Edits to a nanobody against a DUF192 domain-containing protein

Target, a DUF192 domain-containing protein from the Terrabacteria group: MKATNFTRKTVLAQQVRTAFSFAERLVGLICTADFRTGMGLLLVPCSSIHTWFMRYPIDVIFLDRDDRVLKVAHSVPPFRLGPVVRGATKALELPAGVCRATGTEIDDVIEFTFEE

Starting nanobody: QVQLVESGGGSVQPGESLRLSCQASGRDFDKYTMAWYRQAPGKQRELVARIGTDGSAVYGDSAWGRFTISRDNTRNTVYLQMTSLNVEDTAVYYCNGKRWDASSPNILLDYWGRGTQVTVSS

This is the structural model for those sequences.
Amino acid sequence: MKATNFTRKTVLAQQVRTAFSFAERLVGLICTADFRTGMGLLLVPCSSIHTWFMRYPIDVIFLDRDDRVLKVAHSVPPFRLGPVVRGATKALELPAGVCRATGTEIDDVIEFTFEE
Amino acid sequence: QVQLVESGGGSVQPGESLRLSCQASGRDFDKYTMAWYRQAPGKQRELVARIGTDGSAVYGDSAWGRFTISRDNTRNTVYLQMTSLNVEDTAVYYCNGKRWDASSPNILLDYWGRGTQVTVSS
């Protein structure tokens, strides 16, 4: 699954994996040596994040039910518990710096597509 | 399962207007984000306009200021009002409905219509 910022006409990630359970989140992060450019992890459902098992900082985009950006957290360090983001149903985790490089802001619309 | 059927396509001259309709079948239309995509010959499919479950609309650059997306949740219908058409708007227009599944919210439900042809020729 690919994630793009439709509002800014930029690519956020070429390969997005989804994670529904806490175990899926842990396996995806622990089994990855680093979070490479073009990778993303979408946490669904999610209204807050924690980075207890992270080894490196990440960018986090909180999305509402319509995939509109509610909040952008830049370079969230490991071992943090983030606040609850009101209205968020999903959190898209990206390599640190991606949101700044793409100019992603609140109220932007994210498009998720299946590559053919 | 949702089925989408587009209508209202056709041939028009530059500067004219056209209204596309998309009739959705199935339950929970009000829970779907609806969109119009288009694909011109030799080009990739592009998002033209998107309307959220709250009725908020976002437009692509080619549509901004000329096209209006709207929805009628009582009739399970989404519209695209196109004005000031030009030859570059010639494409197949596709209706799309997306929803993150209520039971398995990590699954994106993604339904497409068969498309309707819009031709703008001088």

The site spans several target strands and their loops. It includes a charged run from Arg65 to Arg68, a largely nonpolar patch around Met1, Leu42, Val44 and Phe112, and a surface formed by Phe6, Lys9, Val109 and Glu111. The nanobody's CDR1 and CDR2 face the charged run, CDR3 covers the patch and reaches Phe20 and Phe114, and framework residues meet Phe6, Lys9 and Glu111.

Every structure and outcome here is computed, and nothing has been measured. Numbering is sequential along each chain and follows no antibody scheme. Each design is made from, and compared with, the parent, meaning the best design so far. Edited positions always belong to the binder.

Design 1. Serine in place of Asp54, in CDR2, is predicted to be detrimental. The aspartate sits near the like-charged target Asp66 but forms a salt bridge with target Arg68. Serine removes the repulsion and hydrogen-bonds to Asp66, at the price of the bridge. Binder Thr33, Tyr37 and Arg50 also lose contacts, while CDR3 gains some with target Phe20 and Thr18. The charge pair may be worth more than the relief from repulsion. The parent stays.

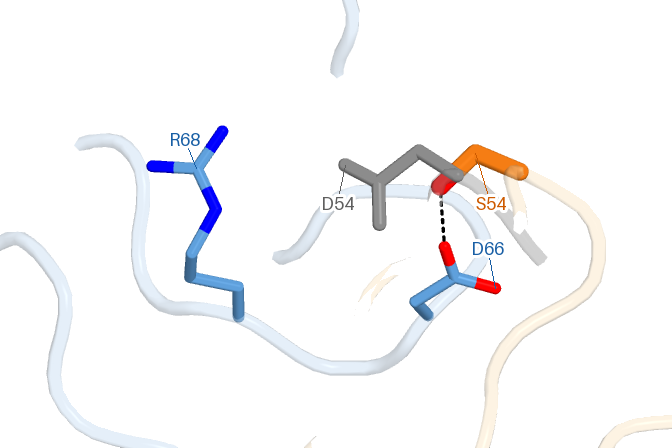
Serine in place of Asp54 beside target Asp66 and Arg68, with the old side chain gray, the new one orange and target residues blue. Throughout, dashed lines are the polar contacts of just the one model drawn; only those that persist from model to model count as bonds in the text.

Design 2. Asparagine in place of Leu108, in CDR3, has a roughly neutral effect on predicted binding. Leucine rests against target Phe114, whereas the polar asparagine finds no lasting partner. Binder Pro105 and Asn106 leave target Phe20, and binder Leu109 moves onto it. This part of the loop seems able to trade one nonpolar contact for another. The edit is not kept.

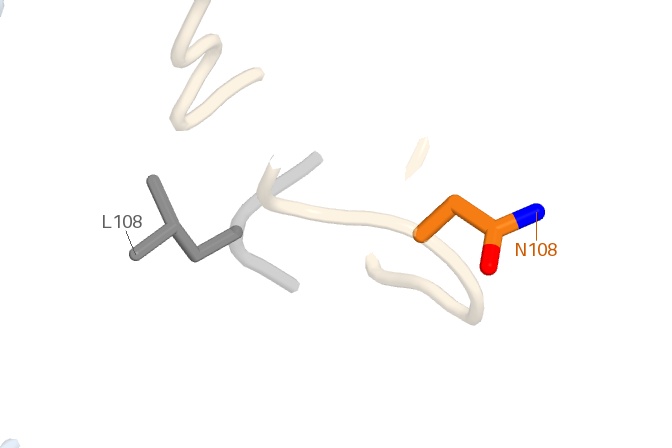
Asparagine in place of Leu108, with the old binder overlaid on the new pose and no target residue near enough to draw.

Design 3. With arginine in place of Pro105, in CDR3, predicted affinity comes out ahead of the parent's. Proline lies against target Phe20, Val44 and Pro45, and arginine keeps no steady contact with the target, so the contacts do not explain the gain. Removing proline's backbone constraint might let the loop settle differently, but that is conjecture. This design becomes the parent.

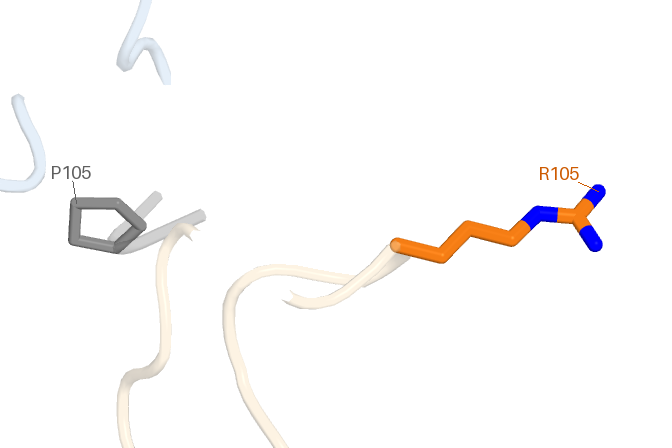
Arginine in place of Pro105, with the old binder overlaid on the new pose and no target residue within drawing range.

Design 4. Tryptophan in place of Thr53, in CDR2, brings a large decrease in predicted binding. Threonine touches target Arg65 and Asp66 and hydrogen-bonds to Asp66 through both its backbone and its side chain. Tryptophan still touches these residues but loses the hydrogen bonds, and binder Asp54 loses its bridge to target Arg68. A broad, rigid ring probably disturbs the way the loop is seated. The parent stays.

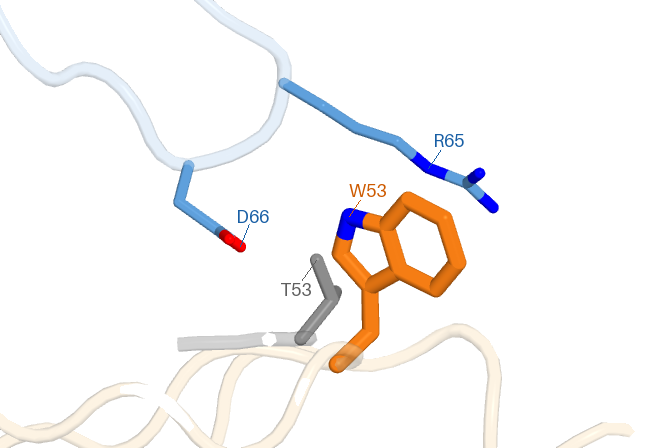
Tryptophan in place of Thr53, with target Arg65 and Asp66.

Design 5. Serine in place of Asp54 is now made on the Arg105 parent, and the better predicted binder of the two is the parent. The bridge to target Arg68 again gives way to a hydrogen bond with target Asp66. Binder Thr33 and Thr53 lose contacts with Asp66, and binder Arg50 comes off target Val109. The repeat suggests that Asp54 helps position its neighbors, and the aspartate is retained.

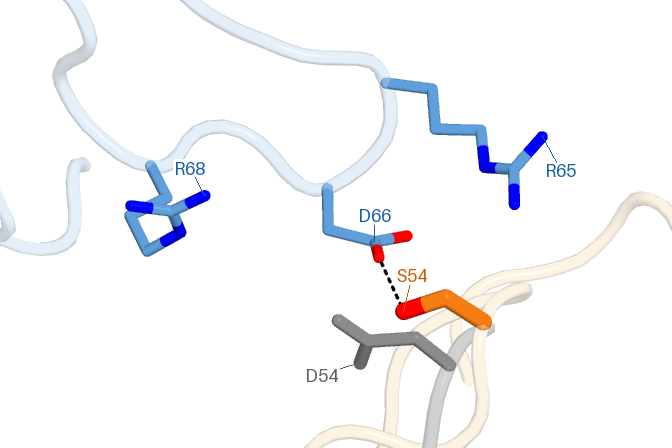
Serine in place of Asp54, with target Arg65, Asp66 and Arg68.

Design 6. With tyrosine in place of Ile107, in CDR3, modelled recognition of the target is essentially intact. Isoleucine lies against target Val44, while tyrosine lies against target Phe20. Either side chain can cover nonpolar surface, and the exchange appears to be an even one. The edit is not carried forward.

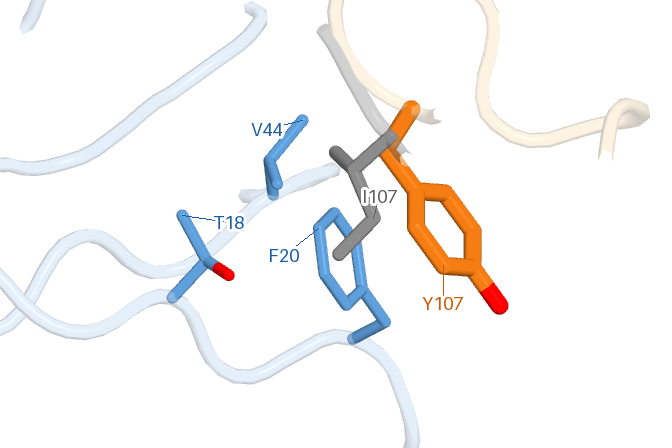
Tyrosine in place of Ile107, with target Thr18, Phe20 and Val44.

Design 7. Tyrosine in place of Arg50, in CDR2, is predicted to be severely detrimental. Arginine hydrogen-bonds to the backbone of target Asp66 and lies along Asp66 and Val109. The variant cannot be placed on the target with confidence, so it has no reliable contacts to compare. Arginine's flexible stem and positive, hydrogen-donating tip plausibly suit this spot in a way a neutral ring cannot. The parent stays.

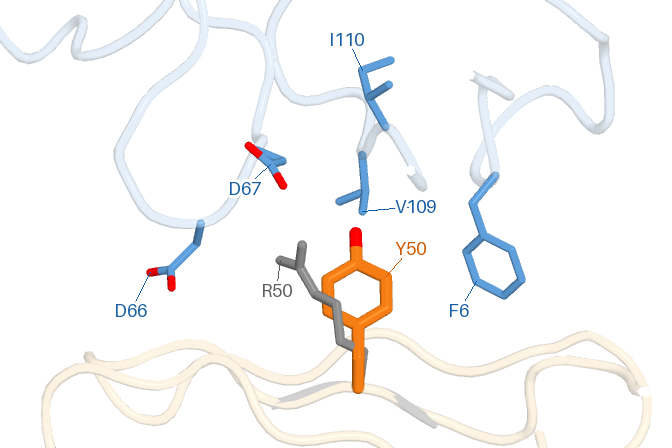
Tyrosine in place of Arg50, overlaid on the earlier design's pose, with target Phe6, Asp66, Asp67, Val109 and Ile110.

Design 8. Threonine in place of Ser56, in CDR2, is about neutral for predicted binding. Serine hydrogen-bonds to target Arg68. Threonine also has a hydroxyl, yet it holds no persistent contact with the target. That hydrogen bond therefore seems to contribute little, perhaps because water can substitute for it. The parent is unchanged.

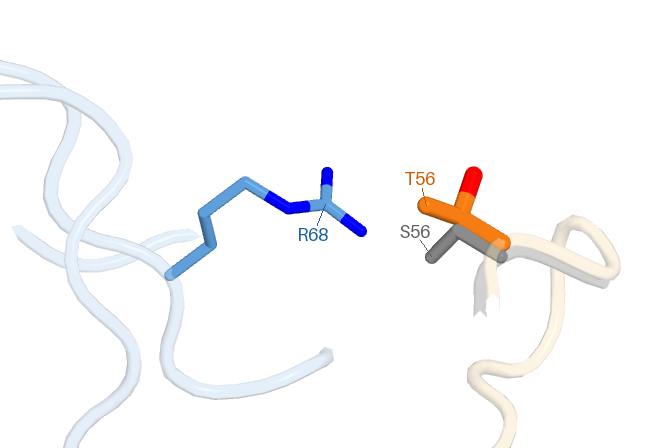
Threonine in place of Ser56, with target Arg68.

Design 9. With tyrosine in place of Asp54, computed affinity comes out behind the parent's. Tyrosine lies against target Arg65 and hydrogen-bonds to it, but the bridge to target Arg68 is gone, as is the contact of binder Arg50 with target Val109. Small and large neutral side chains now share these losses, which points to the negative charge as the useful feature. The edit is dropped.

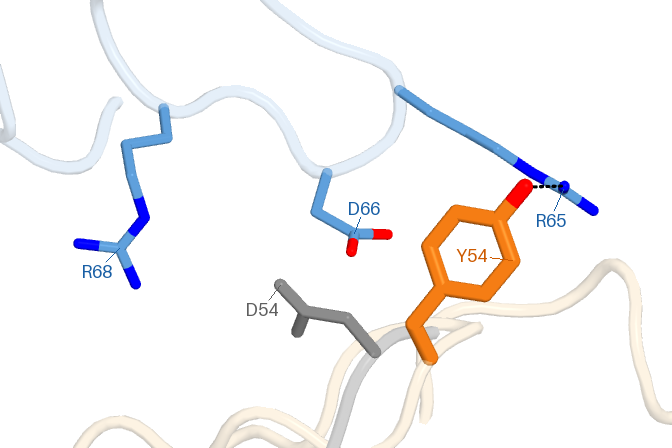
Tyrosine in place of Asp54, with target Arg65, Asp66 and Arg68.

Design 10. Histidine in place of Thr53, together with tyrosine in place of Trp100 in CDR3, gives a large decrease in predicted binding. Histidine keeps hydrogen bonds to target Asp66 and adds one to Arg65, but binder Asp54 loses its bridge to Arg68. Tryptophan spans target Met1, Leu42, Val44, Lys90 and Phe112 and hydrogen-bonds to Asp67. The smaller tyrosine keeps that bond but no longer reaches Met1 or Phe112, and binder Ile107 gains a contact with target Thr18. Either edit or both could be responsible, and neither is kept.

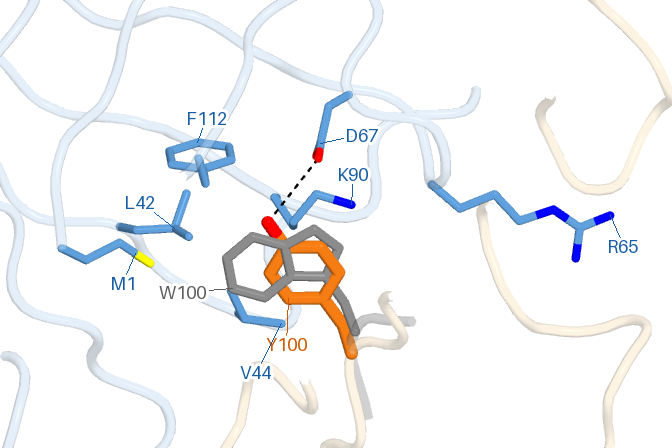
Tyrosine in place of Trp100, with target Met1, Leu42, Val44, Arg65, Asp67, Lys90 and Phe112.

Design 11. Between the parent and a variant with tyrosine in place of Thr53 and leucine in place of Lys98, the parent is by far the better predicted binder. Thr53 supplies hydrogen bonds to target Asp66, while Lys98, in CDR3, only grazes target Phe112. No trustworthy binding arrangement emerges for the variant. Another ring at position 53 is a reasonable suspect after design 4, though the leucine cannot be cleared. Both edits are dropped.

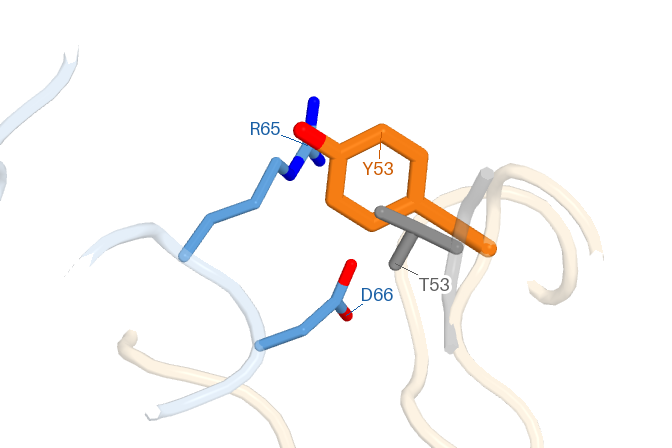
Tyrosine in place of Thr53, overlaid on the earlier design's pose, with target Arg65 and Asp66.

Design 12. With glutamate in place of Arg50, predicted recognition of the target is far poorer. The position of the variant on the target is uncertain. Glutamate cannot donate arginine's hydrogen bond to the backbone of target Asp66, and it brings negative charge toward Asp66 and Asp67. Since neutral tyrosine also fares badly, the loss of arginine probably matters apart from any repulsion. The parent stays.

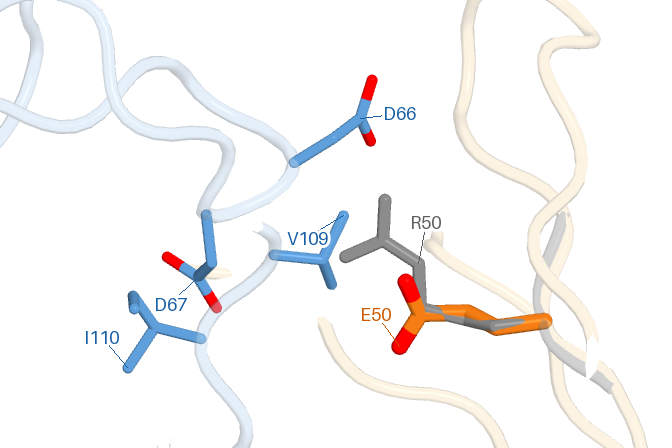
Glutamate in place of Arg50, overlaid on the earlier design's pose, with target Asp66, Asp67, Val109 and Ile110.

Design 13. Isoleucine in place of Thr33, in CDR1, combined with proline in place of Ala102, in CDR3, is predicted to be beneficial. Position 33 exchanges a hydrogen bond to target Asp66 for packing against that residue. Alanine only brushes target Phe20 and Pro45, whereas proline sits firmly against both. Binder Asp54 also gains a backbone hydrogen bond to Asp66. A closer fit at either loop could explain the gain, so the credit cannot be divided. Both edits enter the new parent.

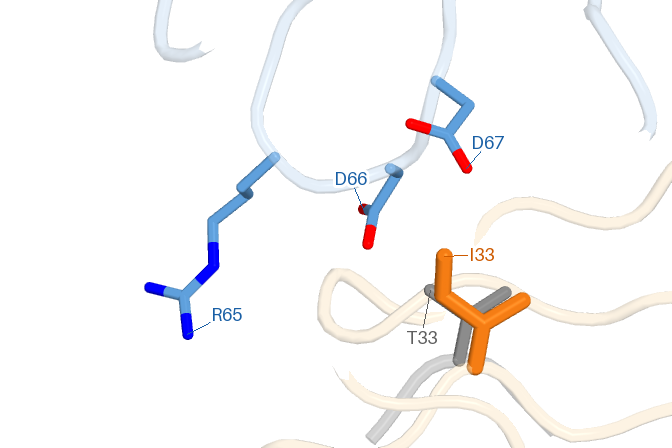
Isoleucine in place of Thr33, with target Arg65, Asp66 and Asp67.

Design 14. Aspartate in place of Trp100 is strongly unfavorable for predicted binding. It forms a salt bridge with target Lys90 and still touches Val44, but it abandons Met1, Leu42 and Phe112. The hydrogen bond to target Asp67 turns into a meeting of like charges. Binder Leu108 moves onto Val44, and binder Asp54 loses its new backbone bond. A salt bridge apparently cannot replace the ring's broad nonpolar coverage, a reading that also fits design 10. The parent stays.

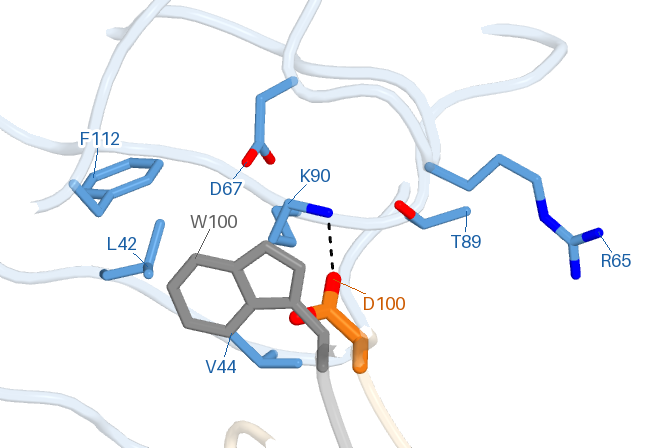
Aspartate in place of Trp100, with target Leu42, Val44, Arg65, Asp67, Thr89, Lys90 and Phe112.

Design 15. With arginine in place of Thr53, predicted affinity comes out about even with the parent's. Arginine keeps the backbone hydrogen bond to target Asp66 and lies against Arg65 and Asp66, despite losing the side-chain bond and sharing Arg65's charge. The threonine hydroxyl thus seems dispensable in this parent. A long, flexible side chain may fit where a rigid ring unsettles the loop. The edit is not kept.

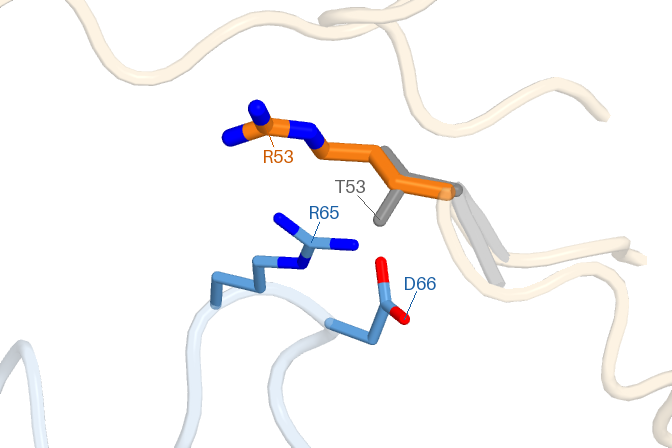
Arginine in place of Thr53, with target Arg65 and Asp66.

Design 16. Tyrosine in place of Gly52 and asparagine in place of Asp54, both in CDR2, produce a steep decrease in predicted binding. Glycine makes only glancing contact with target Asp66, while aspartate bonds to it through the backbone and bridges to Arg68. The variant yields no dependable complex. Tyrosine may crowd the loop, and asparagine removes a charge that earlier designs favor, but the effects cannot be separated. The parent stays.

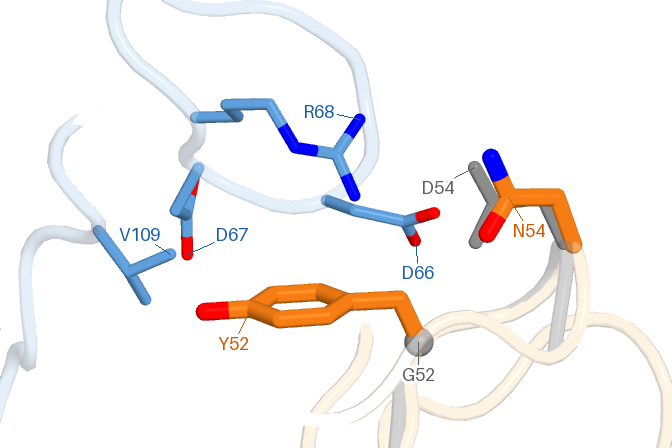
Tyrosine in place of Gly52 and asparagine in place of Asp54, overlaid on the earlier design's pose, with target Asp66, Asp67, Arg68 and Val109.

Design 17. Between the parent and a variant with serine in place of Tyr59, in CDR2, the better predicted binder is the variant. Both side chains make only marginal contact with target Phe6, so the contacts offer no explanation. Any effect may be indirect, through the shape of the nanobody itself. This design becomes the parent.

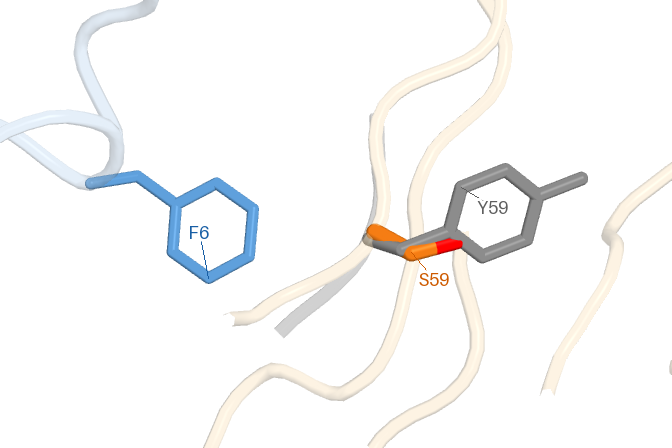
Serine in place of Tyr59, with target Phe6.

Design 18. With tyrosine in place of Arg50, now on the Ser59 parent, modelled recognition of the target is far poorer. Arginine still bonds to the backbone of target Asp66 and lies along Asp66 and Val109, and again the variant has no credible placement. The intervening gains do not appear to lessen the need for arginine. The edit is dropped.

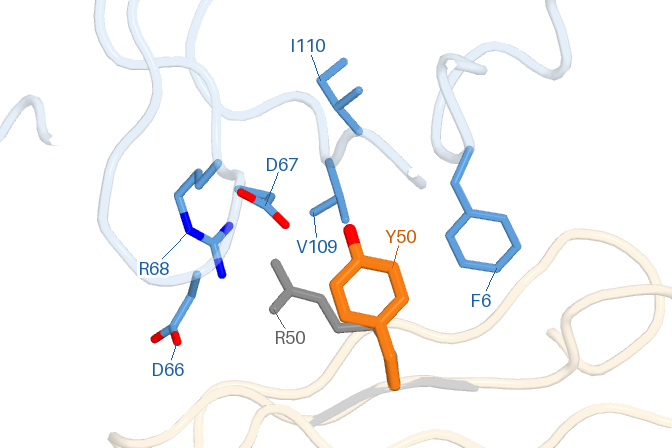
Tyrosine in place of Arg50, overlaid on the earlier design's pose, with target Phe6, Asp66, Asp67, Arg68, Val109 and Ile110.

The best overall is design 17, which carries Ile33, Ser59, Pro102 and Arg105. It is predicted to bind far better than the starting nanobody, and its interface is modelled with confidence.

Final nanobody: QVQLVESGGGSVQPGESLRLSCQASGRDFDKYIMAWYRQAPGKQRELVARIGTDGSAVSGDSAWGRFTISRDNTRNTVYLQMTSLNVEDTAVYYCNGKRWDPSSRNILLDYWGRGTQVTVSS

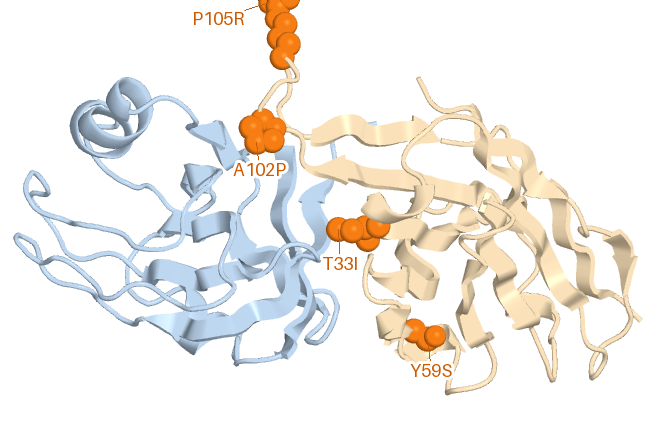
The whole final complex, with the target pale blue, the binder pale orange and side chains that differ from the start as orange spheres.

For this target, the predictions favor a binder that holds target Asp66 with CDR2 and covers the neighboring nonpolar patch with CDR3. They favor arginine at binder position 50, bonding to the backbone of Asp66, and tryptophan at 100, covering target Met1, Leu42, Lys90 and Phe112 while bonding to Asp67. Position 53 does best with threonine or a flexible arginine that preserves the backbone bond. Position 54 prefers aspartate, although its bridge to target Arg68 is absent from the final model and may not be the whole reason.

The predictions also favor Ile33 and Pro102 as a pair, and Ser59 and Arg105 for reasons the contacts leave open. Positions 56, 107 and 108 tolerate the edits tried. In the framework, Tyr37 meets target Glu111, Leu47 meets Phe6 and Glu111, and Arg45 and Asp61 form salt bridges with Glu116 and Lys9, but none of these is tested by an edit. The predictions argue against replacing Arg50, neutralizing Asp54, putting an aromatic ring at 53, or exchanging Trp100 for a small acidic side chain.